Researcher: The target is UPF0102 protein COT51_01725 from Katanobacteria, with this sequence: MFAGRNFIISATGLEKRRVKLTLESKFPNLNQNMATYSKTEVGRLGEEIALDFLIKKGYRFIEKNWRFKDFGEIDIVFVKGDKLIFAEVKTQIGSSYKEPEEAVDERKIRALSRTGWVYSETHPELPPSLRIDVVGIILNEDLSLSKINLFENVFEENG

The starting minibinder is: MSQEEIEEALEEARQIKKDFEELKKKGQLTEEIEDKSLKALARILRRIFLSPKASKKQKDEIMQIFEEFLKKFEEQ

Modeller: All the structures and binding outcomes here are computed predictions, with no affinity measurements behind them.

Researcher: What does A42L+L50F do to the starting binder?

Modeller: It is predicted to bind more tightly and becomes the running best. On binder helix 2, A42 touches only the target's E121, whereas leucine also reaches W117 and V118. F50 gives up leucine's contact with target P124 and only grazes E121, while binder L38 loses target F71. Better filling of the hydrophobic patch by L42 is a plausible cause, though neither mutation is tested alone.

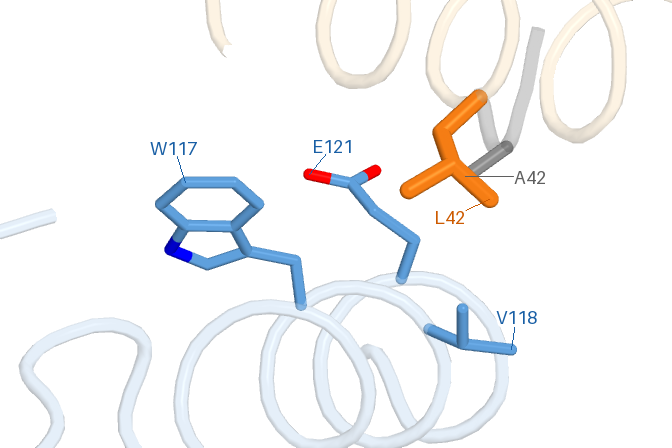
A42L beside target W117, V118 and E121, with the old side chain gray, the new one orange and target residues blue. The close-ups each come from a single predicted structure, whose polar contacts are dashed; some don't hold up in repeat predictions, and the text doesn't count them.

Researcher: Building on that, what about D35I+L38M+F73A?

Modeller: Predicted binding is weaker, so the mutations are dropped. I35 still touches target W117 but cannot form aspartate's salt bridge to R114, and A73 loses phenylalanine's contacts with target F71 and R114. M38 keeps the same partners as leucine. The losses appear to outweigh new contacts from binder E67 and K71 to target F71.

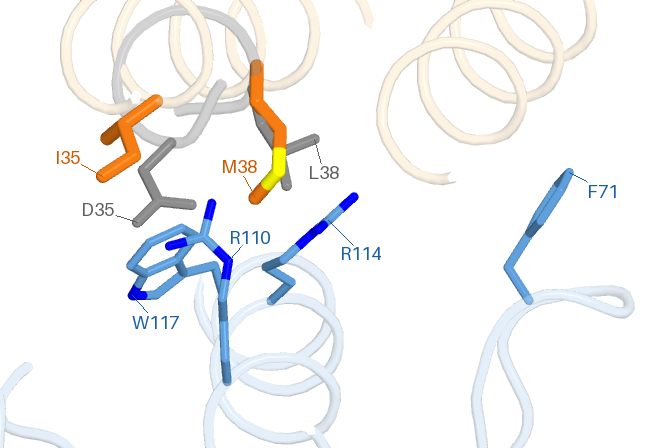
L38M and D35I with target F71, R110, R114 and W117.

Researcher: How does F50T+F66Y+L70I fare?

Modeller: The modelled interface deteriorates sharply. In the running best, binder F66 and L70 lie against target F68, L70 also meets target F71, and F50 hardly participates. An added hydroxyl or altered branching might disturb the fit against this aromatic loop, but the candidate cannot be placed reliably, so its contacts are unknown.

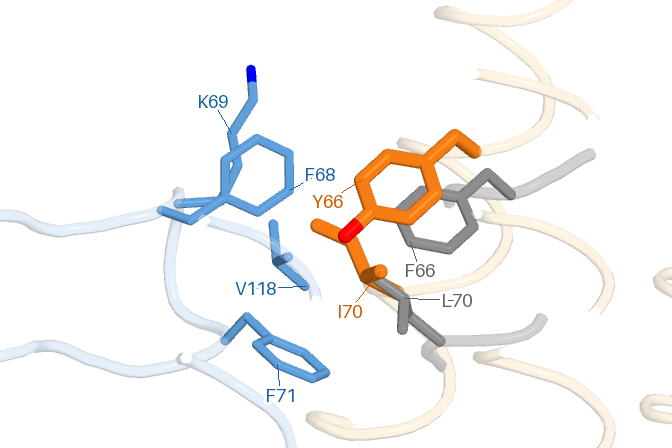
F66Y and L70I with target F68, K69, F71 and V118.

Researcher: And L38F+F50R+M63L?

Modeller: Predicted binding is much stronger, making this the running best. R50 forms a salt bridge with target E121, L63 reaches target F68 where methionine had no stable partner, and F38 puts a broader side chain against target R114 and W117. The binder also shifts, bringing its L45 onto target V118 and E121 and its F49 onto T122, while its E31 and E34 release target R110 and R114. The gain may come from this whole rearrangement.

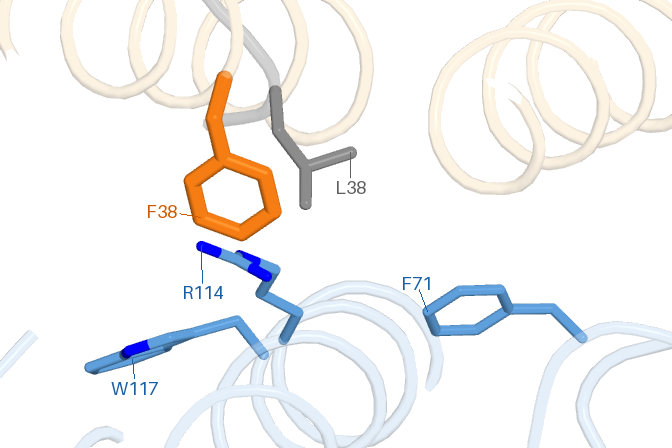
L38F with target F71, R114 and W117.

Researcher: What happens with R46H+E67L+E74P?

Modeller: That candidate is predicted to bind far more weakly. H46 replaces a salt bridge to target E121 with hydrogen bonds. L67 keeps target K69 but loses F68 and a hydrogen bond to the D70 backbone, and P74 loses target F71. The binder moves, and although its E31 and D35 pair with target R110, the contacts made by its L45 and F49 disappear.

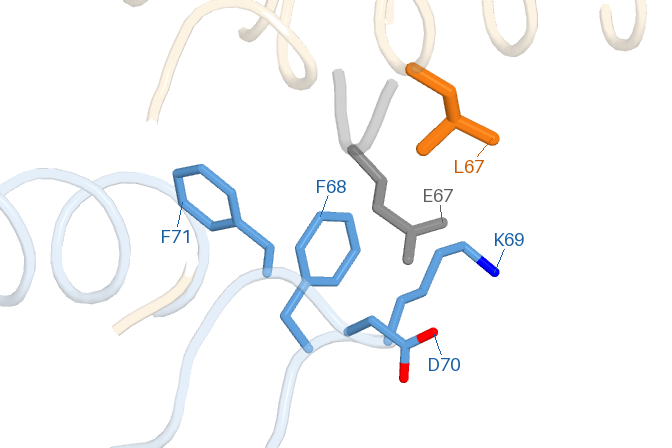
E67L with target F68, K69, D70 and F71.

Researcher: What is the prediction for F49Y+R50L+E74D?

Modeller: It is predicted to diminish binding greatly. L50 trades the salt bridge with target E121 for contact with P124. Y49 stays on target T122, and D74 keeps target F71 while adding a salt bridge to R114. Losing the E121 pairing may matter, but the contacts do not explain so large a drop.

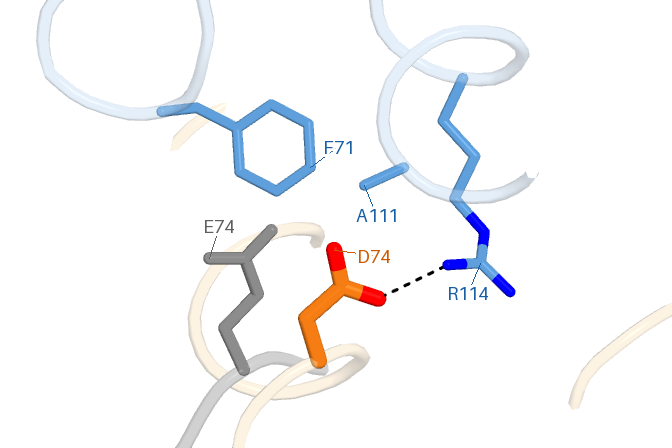
E74D with target F71, A111 and R114.

Researcher: How about L45M+R46W+L70R?

Modeller: Predicted binding is much weaker, and no dependable bound arrangement emerges. Binder L45 normally rests on target V118 and E121, R46 pairs with E121, and L70 sits among target F68, F71 and R114. Tryptophan cannot form that salt bridge, and arginine at 70 would bring a positive charge near R114. Either could be costly.

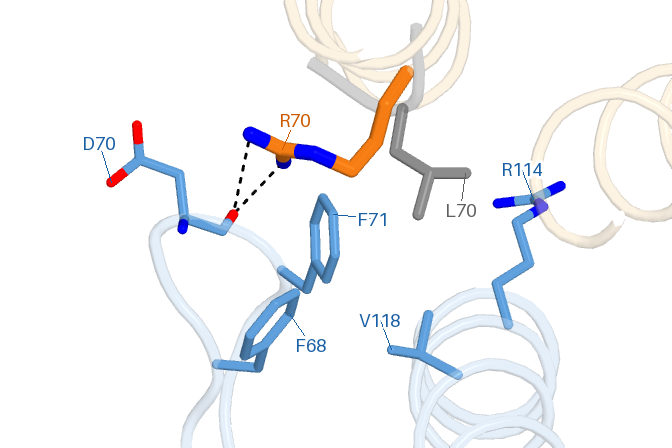
L70R with target F68, F71, R114 and V118.

Researcher: What comes of R46H+Q64D+F73E?

Modeller: The modelled interface improves, and this becomes the running best. E73 turns phenylalanine's contact with target R114 into salt bridges with both R110 and R114. D64 pairs with target K69, which glutamine only brushed, and H46 holds target E121 by a hydrogen bond instead of a salt bridge. Binder E34 also gains a bridge to R110, and D35 to both arginines. Matching these basic residues with acids probably helps. R46H also appeared in a much poorer candidate, so its accompanying mutations matter.

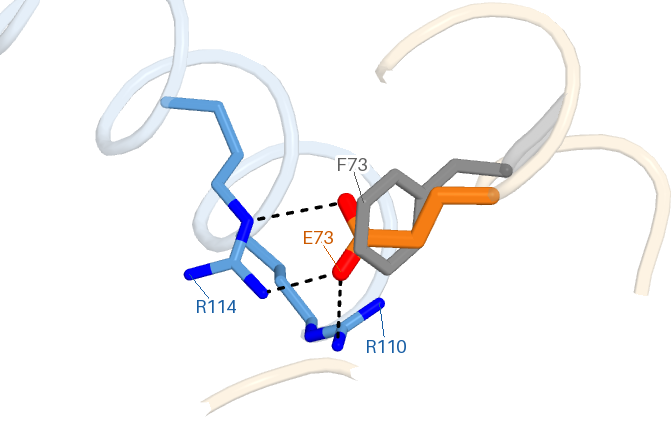
F73E with target R110 and R114.

Researcher: From there, what does L45R+L70V+E73D do?

Modeller: It is predicted to bind much more weakly, with a placement too uncertain to read contacts from. R45 would put a charge where leucine covers target V118. The shorter V70 might fall short of target F68 and F71, and D73 might not reach target R110 and R114.

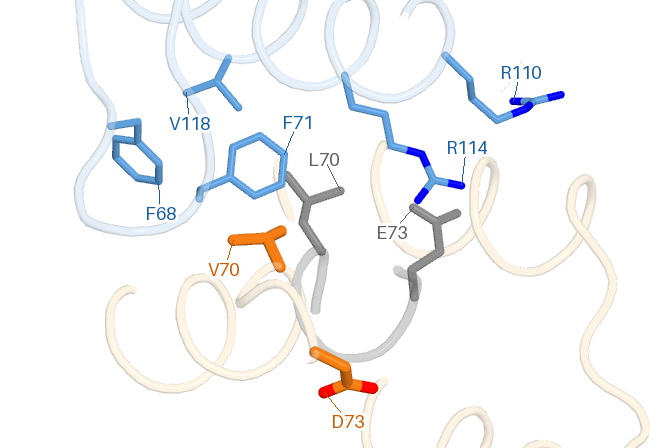
L70V and E73D with target F68, F71, R110 and R114.

Researcher: And L63Q+L70H+E73D?

Modeller: The modelled interface deteriorates markedly. Q63 still touches target F68, but H70 retains only target F71, losing F68 and R114. D73 loses both arginine salt bridges despite having glutamate's charge, which suggests that reach matters here. Binder E34 and D35 also let go of target R110, although binder F66 picks up target F71.

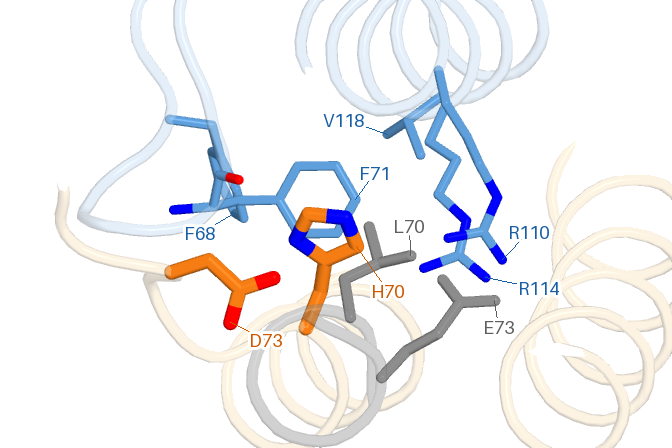
L70H and E73D with target F68, F71, R110 and R114.

Researcher: How does D64E+E67M compare?

Modeller: Predicted binding is far weaker, and the new contacts cannot be assigned with confidence. In the running best, binder D64 pairs with target K69, while E67 lies along target F68 and K69 and hydrogen-bonds to the D70 backbone. Lengthening one acid and removing the other may loosen the hold on this loop.

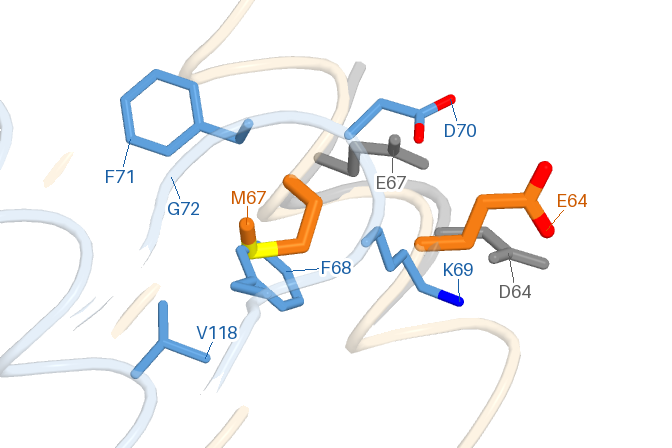
E67M and D64E, laid onto the earlier design's pose, with target F68, K69, D70 and F71.

Researcher: What about D35E+F66Y+E67R?

Modeller: This is predicted to diminish binding substantially. R67 replaces a like-charge approach to target D70 with a salt bridge, and Y66 adds a hydrogen bond to the target's R114 backbone. However, the bond to the D70 backbone goes, E35 loses target R110, binder L70 leaves target F68, and binder L42 leaves target E121. The new polar contacts apparently do not compensate.

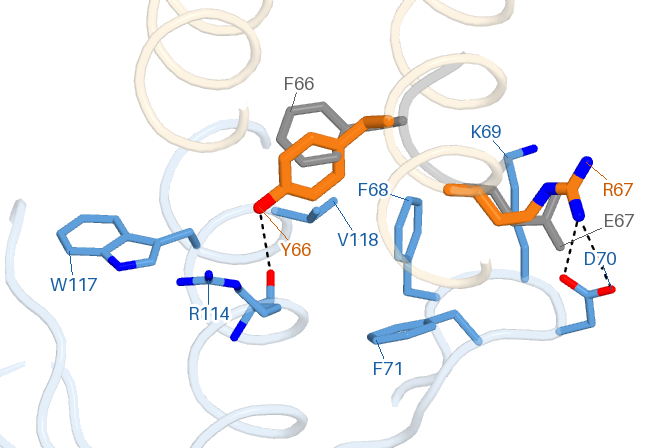
E67R and F66Y with target F68, K69, D70, R114 and V118.

Researcher: What does I62L+E74A give?

Modeller: Predicted binding is about unchanged, and the running best stays. Neither isoleucine nor leucine at 62 makes lasting contact with the target. A74 only skims target F71 and loses the hydrogen bond from its own backbone to target R107, suggesting that those contacts contribute little.

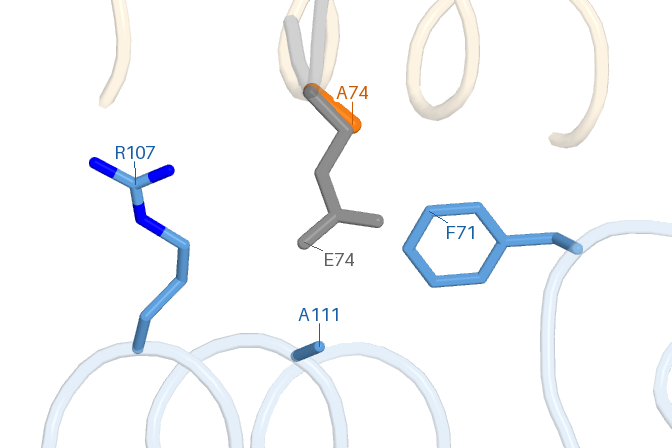
E74A with target F71, R107 and A111.

Researcher: And E67K+E74D?

Modeller: The candidate is predicted to bind far more weakly. K67 keeps target F68 and K69 and gains a salt bridge to D70, but loses the hydrogen bond to that residue's backbone. D74 keeps target F71 and loses R107. Since the candidate with A74 tolerates losing R107, suspicion falls on position 67, though aspartate at 74 could carry its own cost.

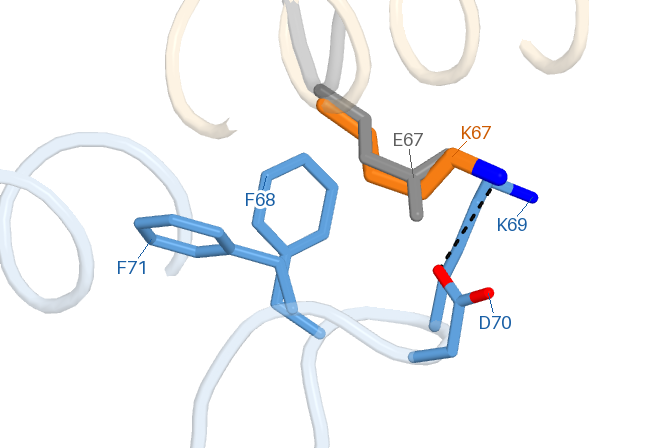
E67K with target F68, K69, D70 and F71.

Researcher: How does F38V+F49Y+E67K turn out?

Modeller: The modelled interface deteriorates severely, leaving the binder's position unresolved. Valine would offer target R114 and W117 less surface than phenylalanine, tyrosine would add a hydroxyl near target T122, and lysine removes the acid that bonds to the target's D70 backbone. Which change matters most is unclear.

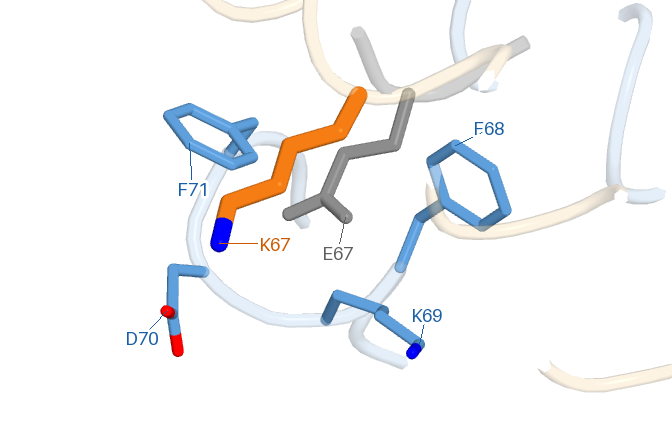
E67K beside target loop residues F68, K69, D70 and F71.

Researcher: What happens with F38Q+L63A+E74N?

Modeller: Predicted binding is much weaker, with no trustworthy model of the complex. The mutations remove the ring lying against target R114 and W117, shorten the side chain meeting target F68, and alter the one beside target F71. Loss of hydrophobic surface at 38 and 63 is a reasonable guess at the cause.

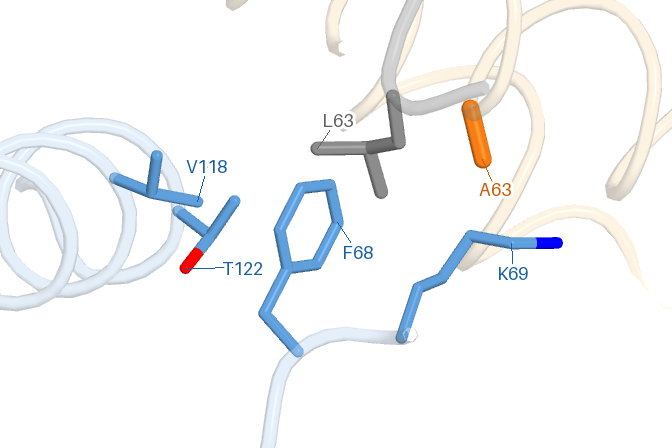
L63A with target F68, K69, V118 and T122.

Researcher: What about L63M+L70E+E73S?

Modeller: It is predicted to bind much more weakly. M63 adds contacts with target V118 and T122, and E70 forms a salt bridge with target R114 but loses F68. S73 gives up both arginine bridges, binder D35 loses R114, and binder F38 loses target W117. An acid at 70 seems a poor substitute for leucine there and an acid at 73.

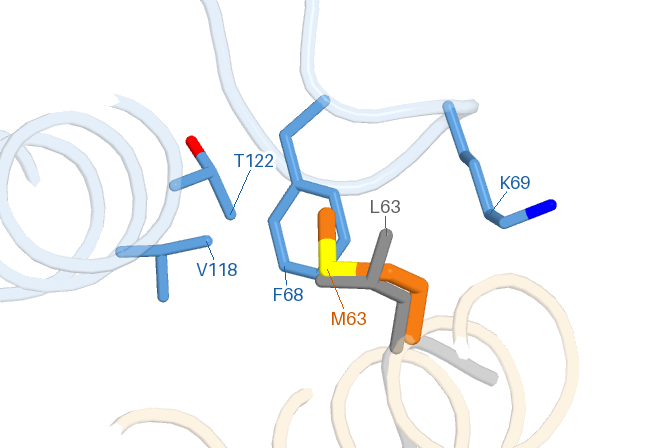
L63M with target F68, K69, V118 and T122.

Researcher: How does L63M+D64M fare?

Modeller: The pair is predicted to diminish binding sharply. M63 touches target K69 instead of F68, and the uncharged M64 loses the K69 salt bridge. The binder shifts, gaining contacts at target R110, W117 and F71, while its L45 and R50 lose interactions with target E121 and its F49 leaves T122. The original pair may help set the binder's orientation.

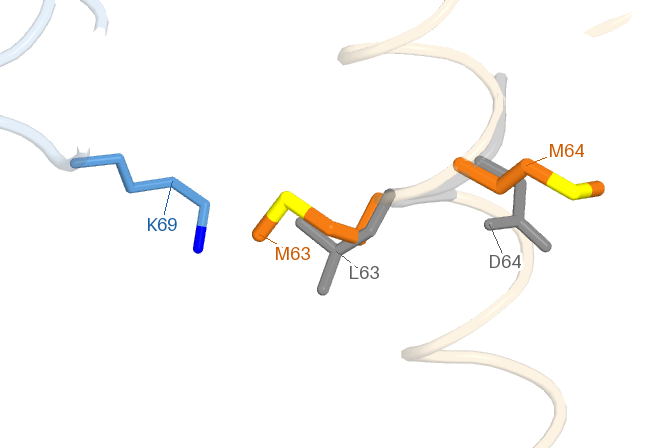
L63M and D64M with target K69, the old binder laid onto the new pose.

Researcher: And L63F+E67P+E73D?

Modeller: The modelled interface deteriorates greatly. F63 reaches target K69 and T122 as well as F68, but P67 and D73 both lose steady contact with the target. The binder moves, separating its L70 from target F68 and breaking its K71 salt bridge to target D70. Proline lacks a backbone hydrogen-bond donor and may also distort helix 3.

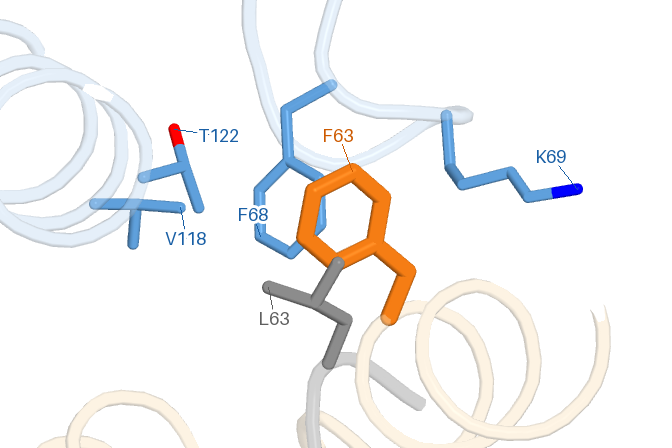
L63F with target F68, K69, V118 and T122.

Researcher: Which design is best overall?

Modeller: The one that accumulates A42L+L50F, then L38F+F50R+M63L, then R46H+Q64D+F73E. It is predicted to bind far more tightly than the starting binder, and its interface is modelled with confidence.

Its sequence is: MSQEEIEEALEEARQIKKDFEELKKKGQLTEEIEDKSFKALLRILHRIFRSPKASKKQKDEILDIFEEFLKKEEEQ

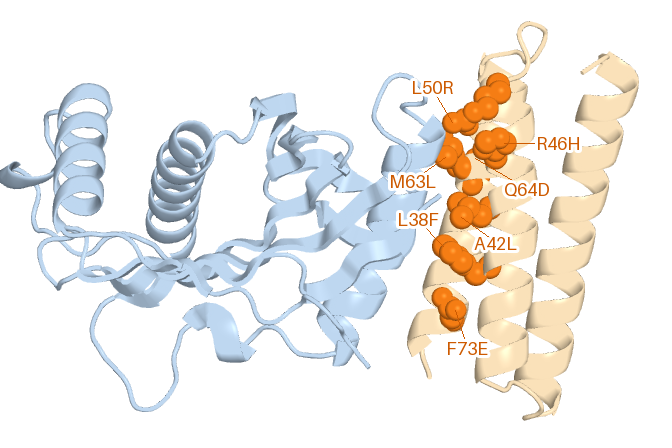
The whole final complex, with the target pale blue, the binder pale orange and side chains that differ from the start as orange spheres.

Researcher: What does this target want from a binder?

Modeller: The predictions favor a hydrophobic center bordered by matched charges, though the mutations came in groups, so individual roles are inferred. On binder helix 2, sizeable nonpolar side chains at F38, L42, L45 and F49 cover the target helix from R114 to T122. On helix 3, L63, F66 and L70 meet target F68, with L70 also reaching F71 and R114.

Around that center, they favor binder acids E34, D35 and E73 facing target R110 and R114, D64 facing target K69, and H46 and R50 engaging target E121. Binder E67 hydrogen-bonds to the target's D70 backbone, while binder K71 pairs with its side chain. Leucine at 62 and alanine at 74 appear tolerated.

They disfavor shortening E73, even to aspartate, and replacing L63, E67 or L70. Every candidate that does so has much weaker predicted binding, as does every one with tyrosine at 49 or 66. Even reversing the charge at 67 looks best avoided: it can gain a salt bridge to target D70, but gives up the backbone hydrogen bond.